# A minibinder against ribosomal protein bS6

The target is bS6, a protein of the small ribosomal subunit, from Alphaproteobacteria. The starting design is an 83-residue minibinder. Every structure and binding effect described here is computed, and none is measured.

Target sequence: MALYEHTFIARQDLSTAQAEGLIEHFQQVLTDNGGSVSDTEYWGLKTMAYKINKNRKGHYAYMRSDAPSAAVQEMERLMRLHDDVMRVLTVRVDEHEEGPSAVIQAKNARDERGPRRDRGPRRD

Starting design: GPDERRYRALIALLERRLRQLREHPNPEDDPDMRGSYDTLEEAQEEMREYEAGVEANLAELRRALETGEYDPQPDIRYAIFPR

Backbone model:
């Protein structure tokens, strides 16, 4: 058992809902293999360092886990086979931070300065 | 702290990636680059631009370790690549 941060990139032409469904799917793969996932985040459609299958952007997703290495290896194996997943990065960490990642904190700070009233809750 | 471990992990990944790019400079041998570009010349230019980005990202991460001034949003664009 160790603590990990996972980032993956899904192909550009998915909807936001489809990208969020992939996060749910791989979260379930970890839990089915004896891991736990404390947090997930959708970081949005972002520019990649180079094109992958002609995609210049991808949907970035983030998860924090506490899992056996075998569960992480199985999830990564499945991600590499998945038609919609282009890239994955797993980093072992000593501890998980509480609350949103720095990426989401920066996004929230910008959103608080912008229009907020007609936005309402986007999700449940 | 936890940011230092993350930065050191990213540095190690980028250093490994930089060695791979220098040891294997032909983009047709790179599973990430194959089939993404119409011509070899285009792929080679993109590979050179990516290598420059890796070098710049490494310099930024190393500077953060030296100063202790960690960016809350480190750039992972260059470190996130499959095998």

The binder lies across the target's strands and neighboring loops. Near its N-terminus, R5 and R6 form salt bridges with target D94, E5 and E97. Binder R17, M33, S36, Y37 and Y50 gather around the target loop that carries Y50 and K51, while binder D32 and E46 pair with target R87 and R56. The binder's C-terminal loop runs over the strands, with I76 against target W43 and I80 beside target L89.

Each variant is compared with the baseline, the best design up to that point, beginning with this one.

## Q73L

Q73L in the binder is predicted to leave binding about as it is. The loop glutamine rests against target A102, V103 and A106, and leucine keeps A102 and V103. Elsewhere, binder I76 reaches target L89, and binder D32 trades a hydrogen bond to target Y50 for a backbone bond to N53. The glutamine's amide seems dispensable on this nonpolar patch. The baseline stands.

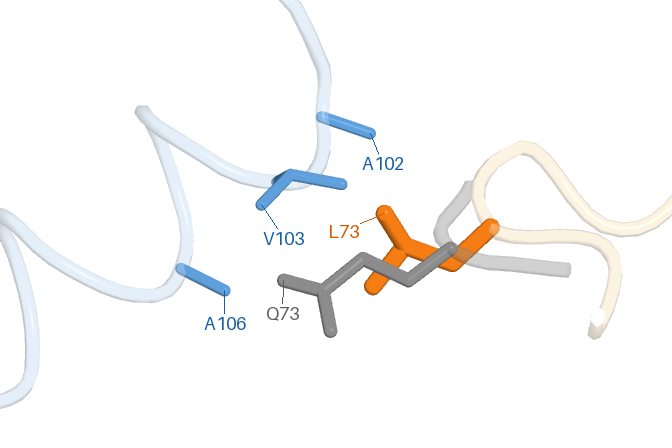
Q73L beside target A102, V103 and A106, with the old side chain gray, the new one orange and target residues blue. The close-ups each come from a single predicted structure, whose polar contacts are dashed; the discussion ignores those that don't recur across predictions.

## I76A

If the binder is edited by I76A, it is expected to bind about as strongly. Isoleucine in this loop lies against target T7 and W43, whereas alanine only grazes W43 and Y60. Binder I80 also loses touch with target T7 and L89, while binder D32 gains the backbone bond to N53. The lost packing may be worth little, or may be offset. The substitution is not kept.

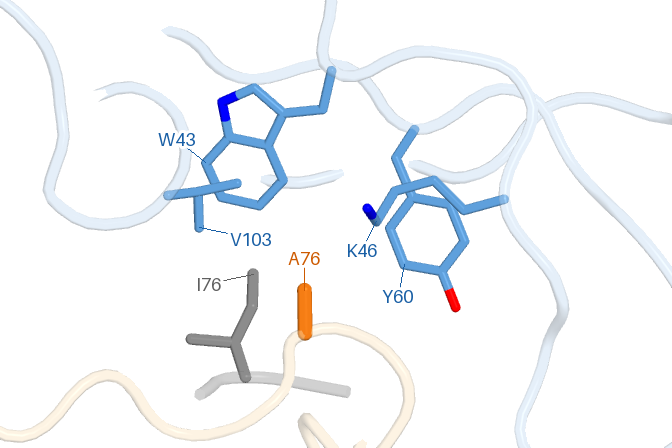
I76A near target W43, K46, Y60 and V103, with the old binder laid onto the new pose.

## A56R/A79L

Here A56R and A79L are examined together, and predicted binding is enhanced. Binder position 56, in the second helix, has no lasting target contact as either residue. Loop position 79 only brushes target L89 before and after.

The changes lie nearby: binder I80 leaves target T7 and I9 for M48, binder I76 meets target K46, and the backbone bond from binder D32 to target N53 forms. The C-terminal loop may be settling more favorably, but neither substitution can be credited alone. Both enter the baseline.

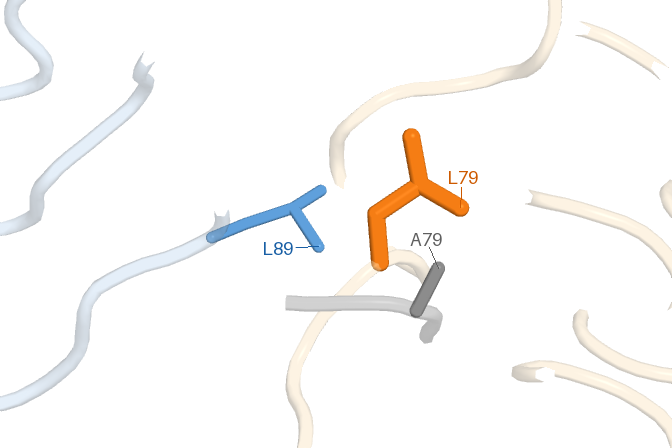
A79L beside target L89.

## F81M

The predicted effect of F81M on binding is detrimental. Binder F81, in the C-terminal loop, hydrogen-bonds through its backbone to target R87 and leans on the strand residue L89. Methionine keeps the bond but loses the L89 contact. A broad, rigid ring probably covers that leucine better than a flexible chain does. F81 stays.

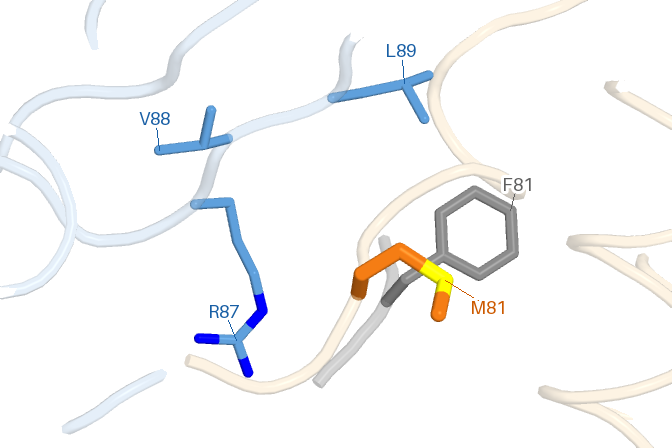
F81M with target R87, V88 and L89.

## R6M

R6M in the binder weakens predicted binding. In the baseline, this arginine of the first helix lies along target V91 and V93 and forms salt bridges with E5 and E97. Methionine preserves the valine contacts but cannot pair with the glutamates, which suggests that the charge matters beyond the packing. Binder I80 also moves from target R87 to I52. The variant is set aside.

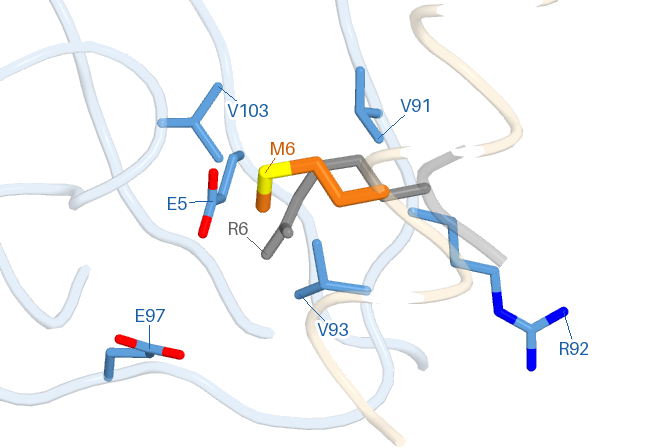
R6M among target E5, V91, R92, V93 and E97.

## R6I

With R6I, the binder is expected to bind less strongly. Isoleucine touches target E5 and V93 but gives up V91 and the salt bridges. The pose shifts, bringing binder L13 to target L89 and binder R77 into a backbone bond with target A49, apparently without making up the loss. Both hydrophobic replacements point to a need for positive charge here, and R6 remains.

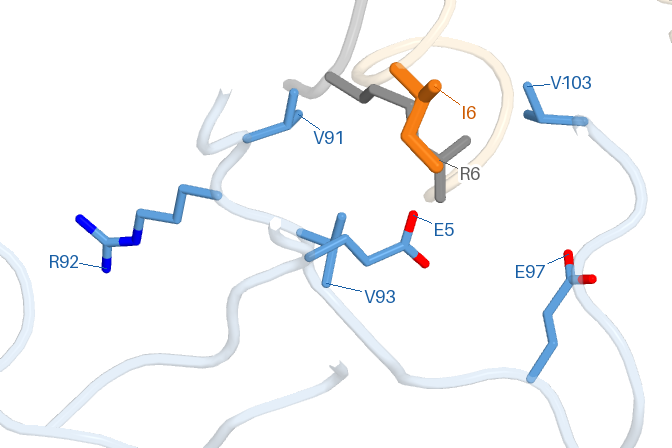
R6I among target E5, V91, R92, V93 and E97.

## G1D

G1D is examined next, and modelled binding is diminished. Neither residue at the binder's N-terminus holds a contact with the target, and the only change is that binder I80 reaches target I52. Added negative charge near the target's acidic loop could be unfavorable, but the contacts do not explain the result. Glycine is retained.

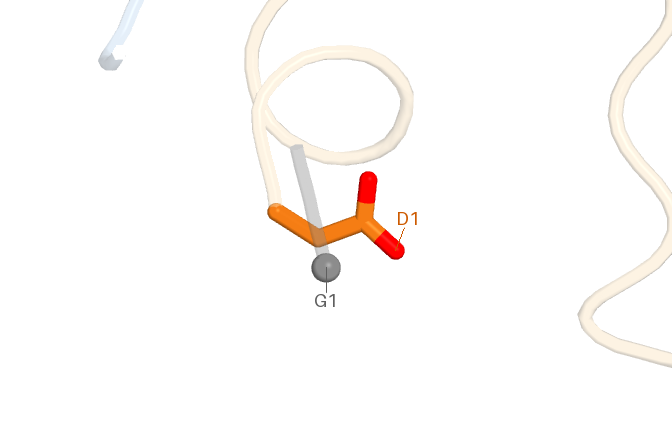
G1D, with no target residue close enough to be drawn.

## H24I

The computed effect of H24I is unfavorable. This binder loop position makes no sustained target contact as histidine or isoleucine, and the interface offers no explanation. The baseline is unchanged.

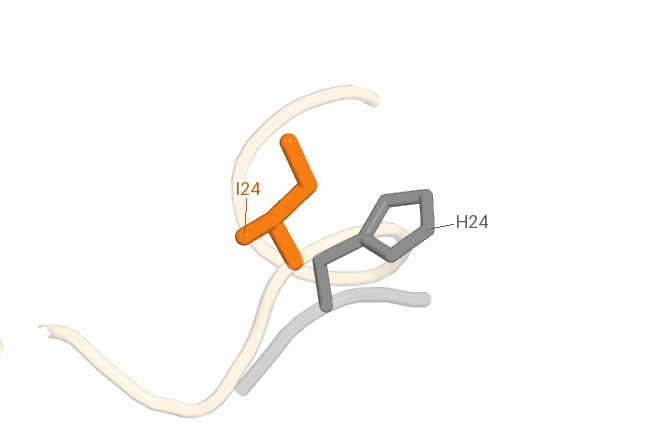
H24I, with no target residue close enough to be drawn.

## Y37F/F81A

Y37F/F81A in the binder greatly weakens predicted binding. Binder Y37 rests against target K51 and hydrogen-bonds to its backbone. Phenylalanine keeps the packing but lacks the hydroxyl for that bond. At binder position 81, alanine loses both the L89 contact and the backbone bond to target R87, and binder I80 lets go of target M48 and Y50.

New contacts from binder E46 and R77 to the target loop evidently do not compensate. The result agrees with F81M, but each substitution's share is unknown. Neither is kept.

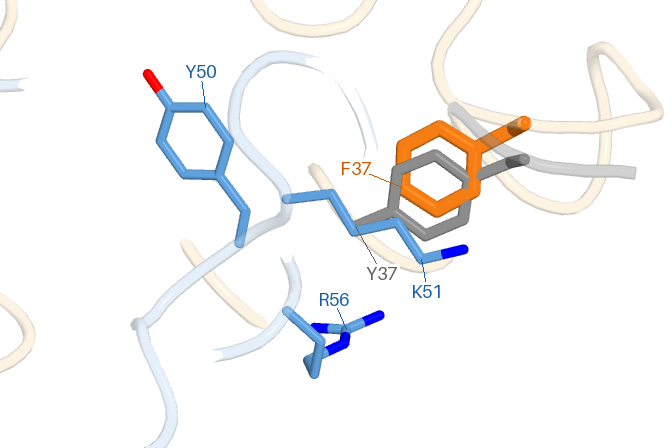
Y37F beside target Y50, K51 and R56.

## E46D

If the binder carries E46D, it is predicted to bind more strongly. Glutamate in the second helix forms a salt bridge with target R56. Aspartate, shorter by a methylene group, keeps that bridge and also nestles against target Y50. Binder E42 gains a salt bridge with target K51, although the backbone bond from binder D32 to target N53 is lost. The shorter acid may let the helix fit this basic loop more snugly. E46D joins the baseline.

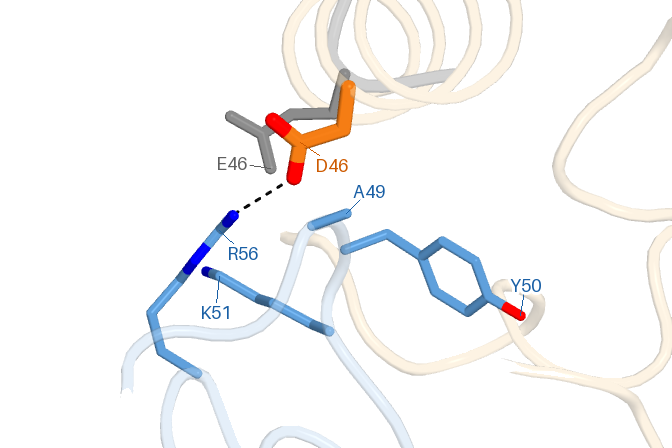
E46D with target A49, Y50, K51 and R56.

## E42W

Here E42W is examined, and predicted binding is reduced. Tryptophan at this position in the second helix breaks the newly formed salt bridge with target K51 and finds no stable contact of its own. Binder D3 also loses a hydrogen bond to the backbone of target D94. The lysine seems better served by an opposite charge than by a large ring, and E42 stays.

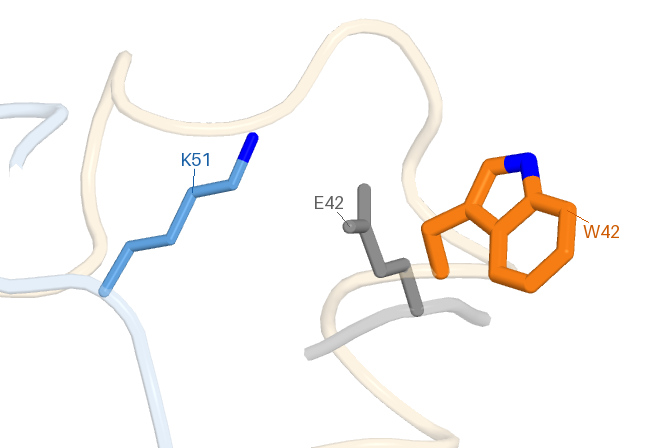
E42W beside target K51.

## P82I

The effect of P82I is predicted to be detrimental. Both proline and isoleucine merely skim target R87. Binder D46 loses its contact with target Y50, while binder L79 gains L89 and binder D32 regains N53. Proline may help by restraining the C-terminal loop, though the contacts do not settle the cause. It is retained.

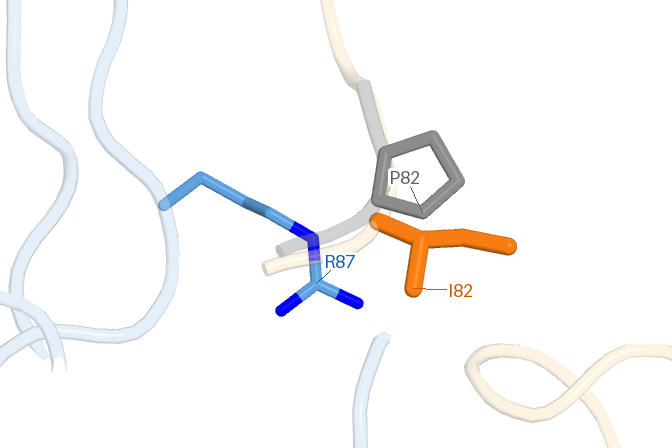
P82I near target R87.

## R83A

R83A in the binder leaves modelled binding essentially as it is. The terminal arginine lies against R80 in a target helix, and alanine makes no persistent contact. An exposed chain end touching another arginine plausibly contributes little. The baseline keeps R83.

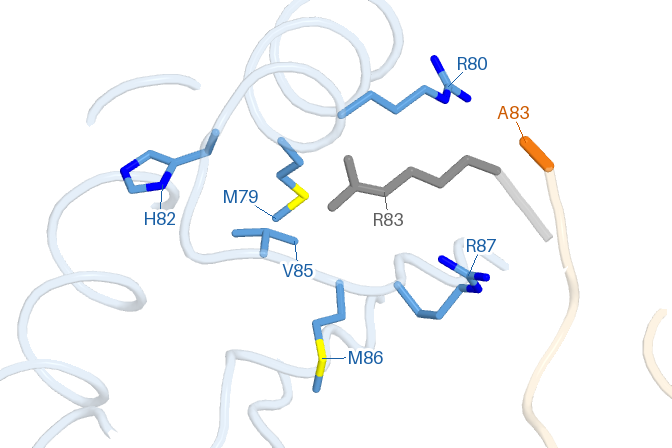
R83A near target M79, R80, H82, V85, M86 and R87.

## Y7T

Edited by Y7T, the binder is expected to bind more strongly. Neither side chain at this position in the first helix engages the target. However, the backbone of binder R5 gains a hydrogen bond to target D94, and the backbone bond between binder D32 and target N53 returns. The benefit is probably indirect, perhaps through the seating of the helix. Y7T is carried forward.

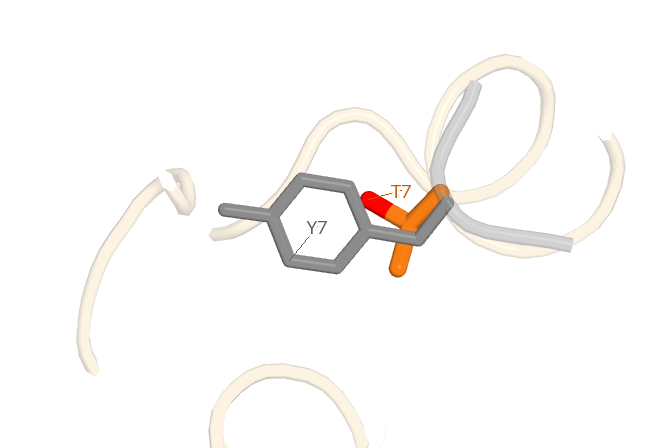
Y7T, with no target residue close enough to be drawn.

## A9N/F81E

A9N and F81E are examined as a pair, and computed binding is diminished. In the first helix, binder A9 only grazes target V91, whereas asparagine hydrogen-bonds to the backbone of R92. Glutamate at binder position 81 keeps the backbone bond to target R87 but loses L89, and binder I80 moves from target Y50 to I9. Uncovering L89 is a likely cost, as with F81M, but the substitutions cannot be judged separately. Both are dropped.

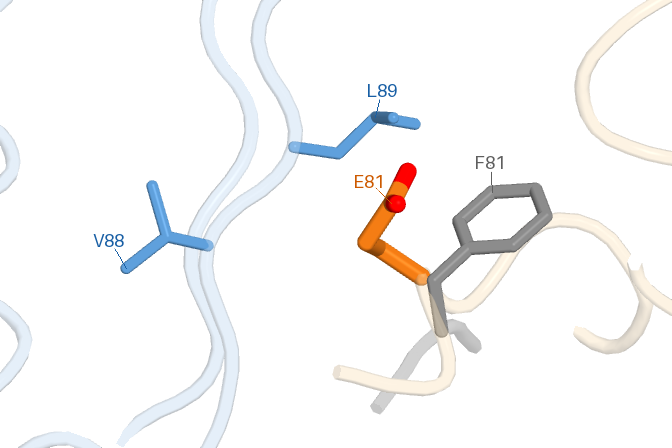
F81E beside target V88 and L89.

## R17K

The predicted effect of R17K is unfavorable. Binder R17, in the first helix, hydrogen-bonds to target Y50, while lysine holds no contact. Binder I80 also loses target Y50, and binder F81 loses L89, although binder L13 reaches that leucine. Since the charge is conserved, arginine's reach and hydrogen-bonding geometry are probably what count. R17 stays.

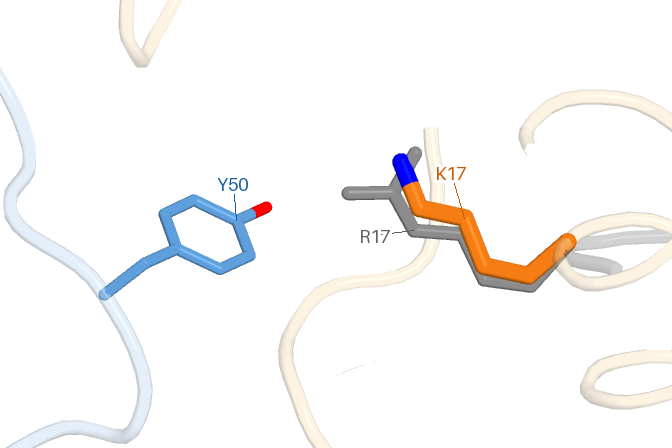
R17K beside target Y50.

## D71N

D71N in the binder is predicted to leave binding roughly unchanged. This loop aspartate sits near the like-charged target E97. Asparagine replaces that repulsion with a hydrogen bond, and binder Q73 also bonds to E97. The chemistry looks more agreeable, but such bonds may gain little in competition with water. The substitution is not adopted.

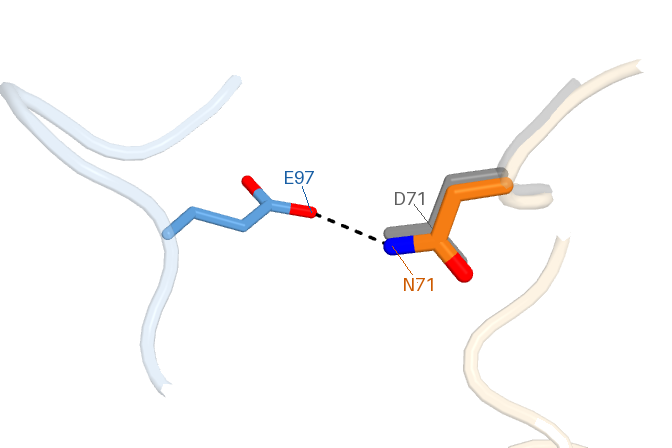
D71N beside target E97.

## The resulting design

The best design combines Y7T/E46D/A56R/A79L. It is predicted to bind far better than the starting design, and its interface is modelled with confidence.

Final sequence: GPDERRTRALIALLERRLRQLREHPNPEDDPDMRGSYDTLEEAQEDMREYEAGVERNLAELRRALETGEYDPQPDIRYLIFPR

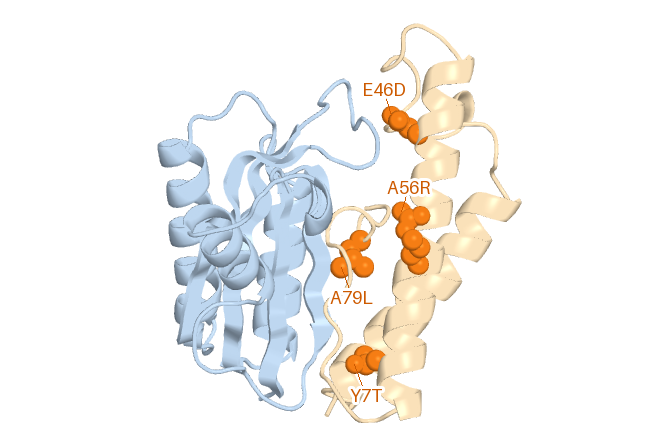
The whole final complex, with the target pale blue, the binder pale orange and side chains that differ from the start as orange spheres.

## What the target wants from a binder

Along the target's strands, the predictions favor phenylalanine at binder position 81, covering L89 while its backbone bonds to R87, with proline following it. At binder position 6 they favor arginine, whose chain lies over target V91 and V93 and whose charge meets E5.

Around the target loop bearing Y50, K51 and R56, the predictions favor arginine at binder position 17, glutamate at 42 and the shorter aspartate at 46. Tyrosine at binder position 37 is worth preserving for its hydrogen bond, although it is only replaced as part of a pair. Threonine at binder position 7 and the pair A56R/A79L are also favored, apparently through indirect effects.

The changes to avoid, by these predictions, are swapping the charged residues at binder positions 6 and 42 for hydrophobic ones, substituting lysine at 17 and removing the ring at 81. Binder positions 71, 73, 76 and 83 tolerate the replacements tried. A lack of target contact does not make a position free to change, since G1D and H24I both weaken predicted binding.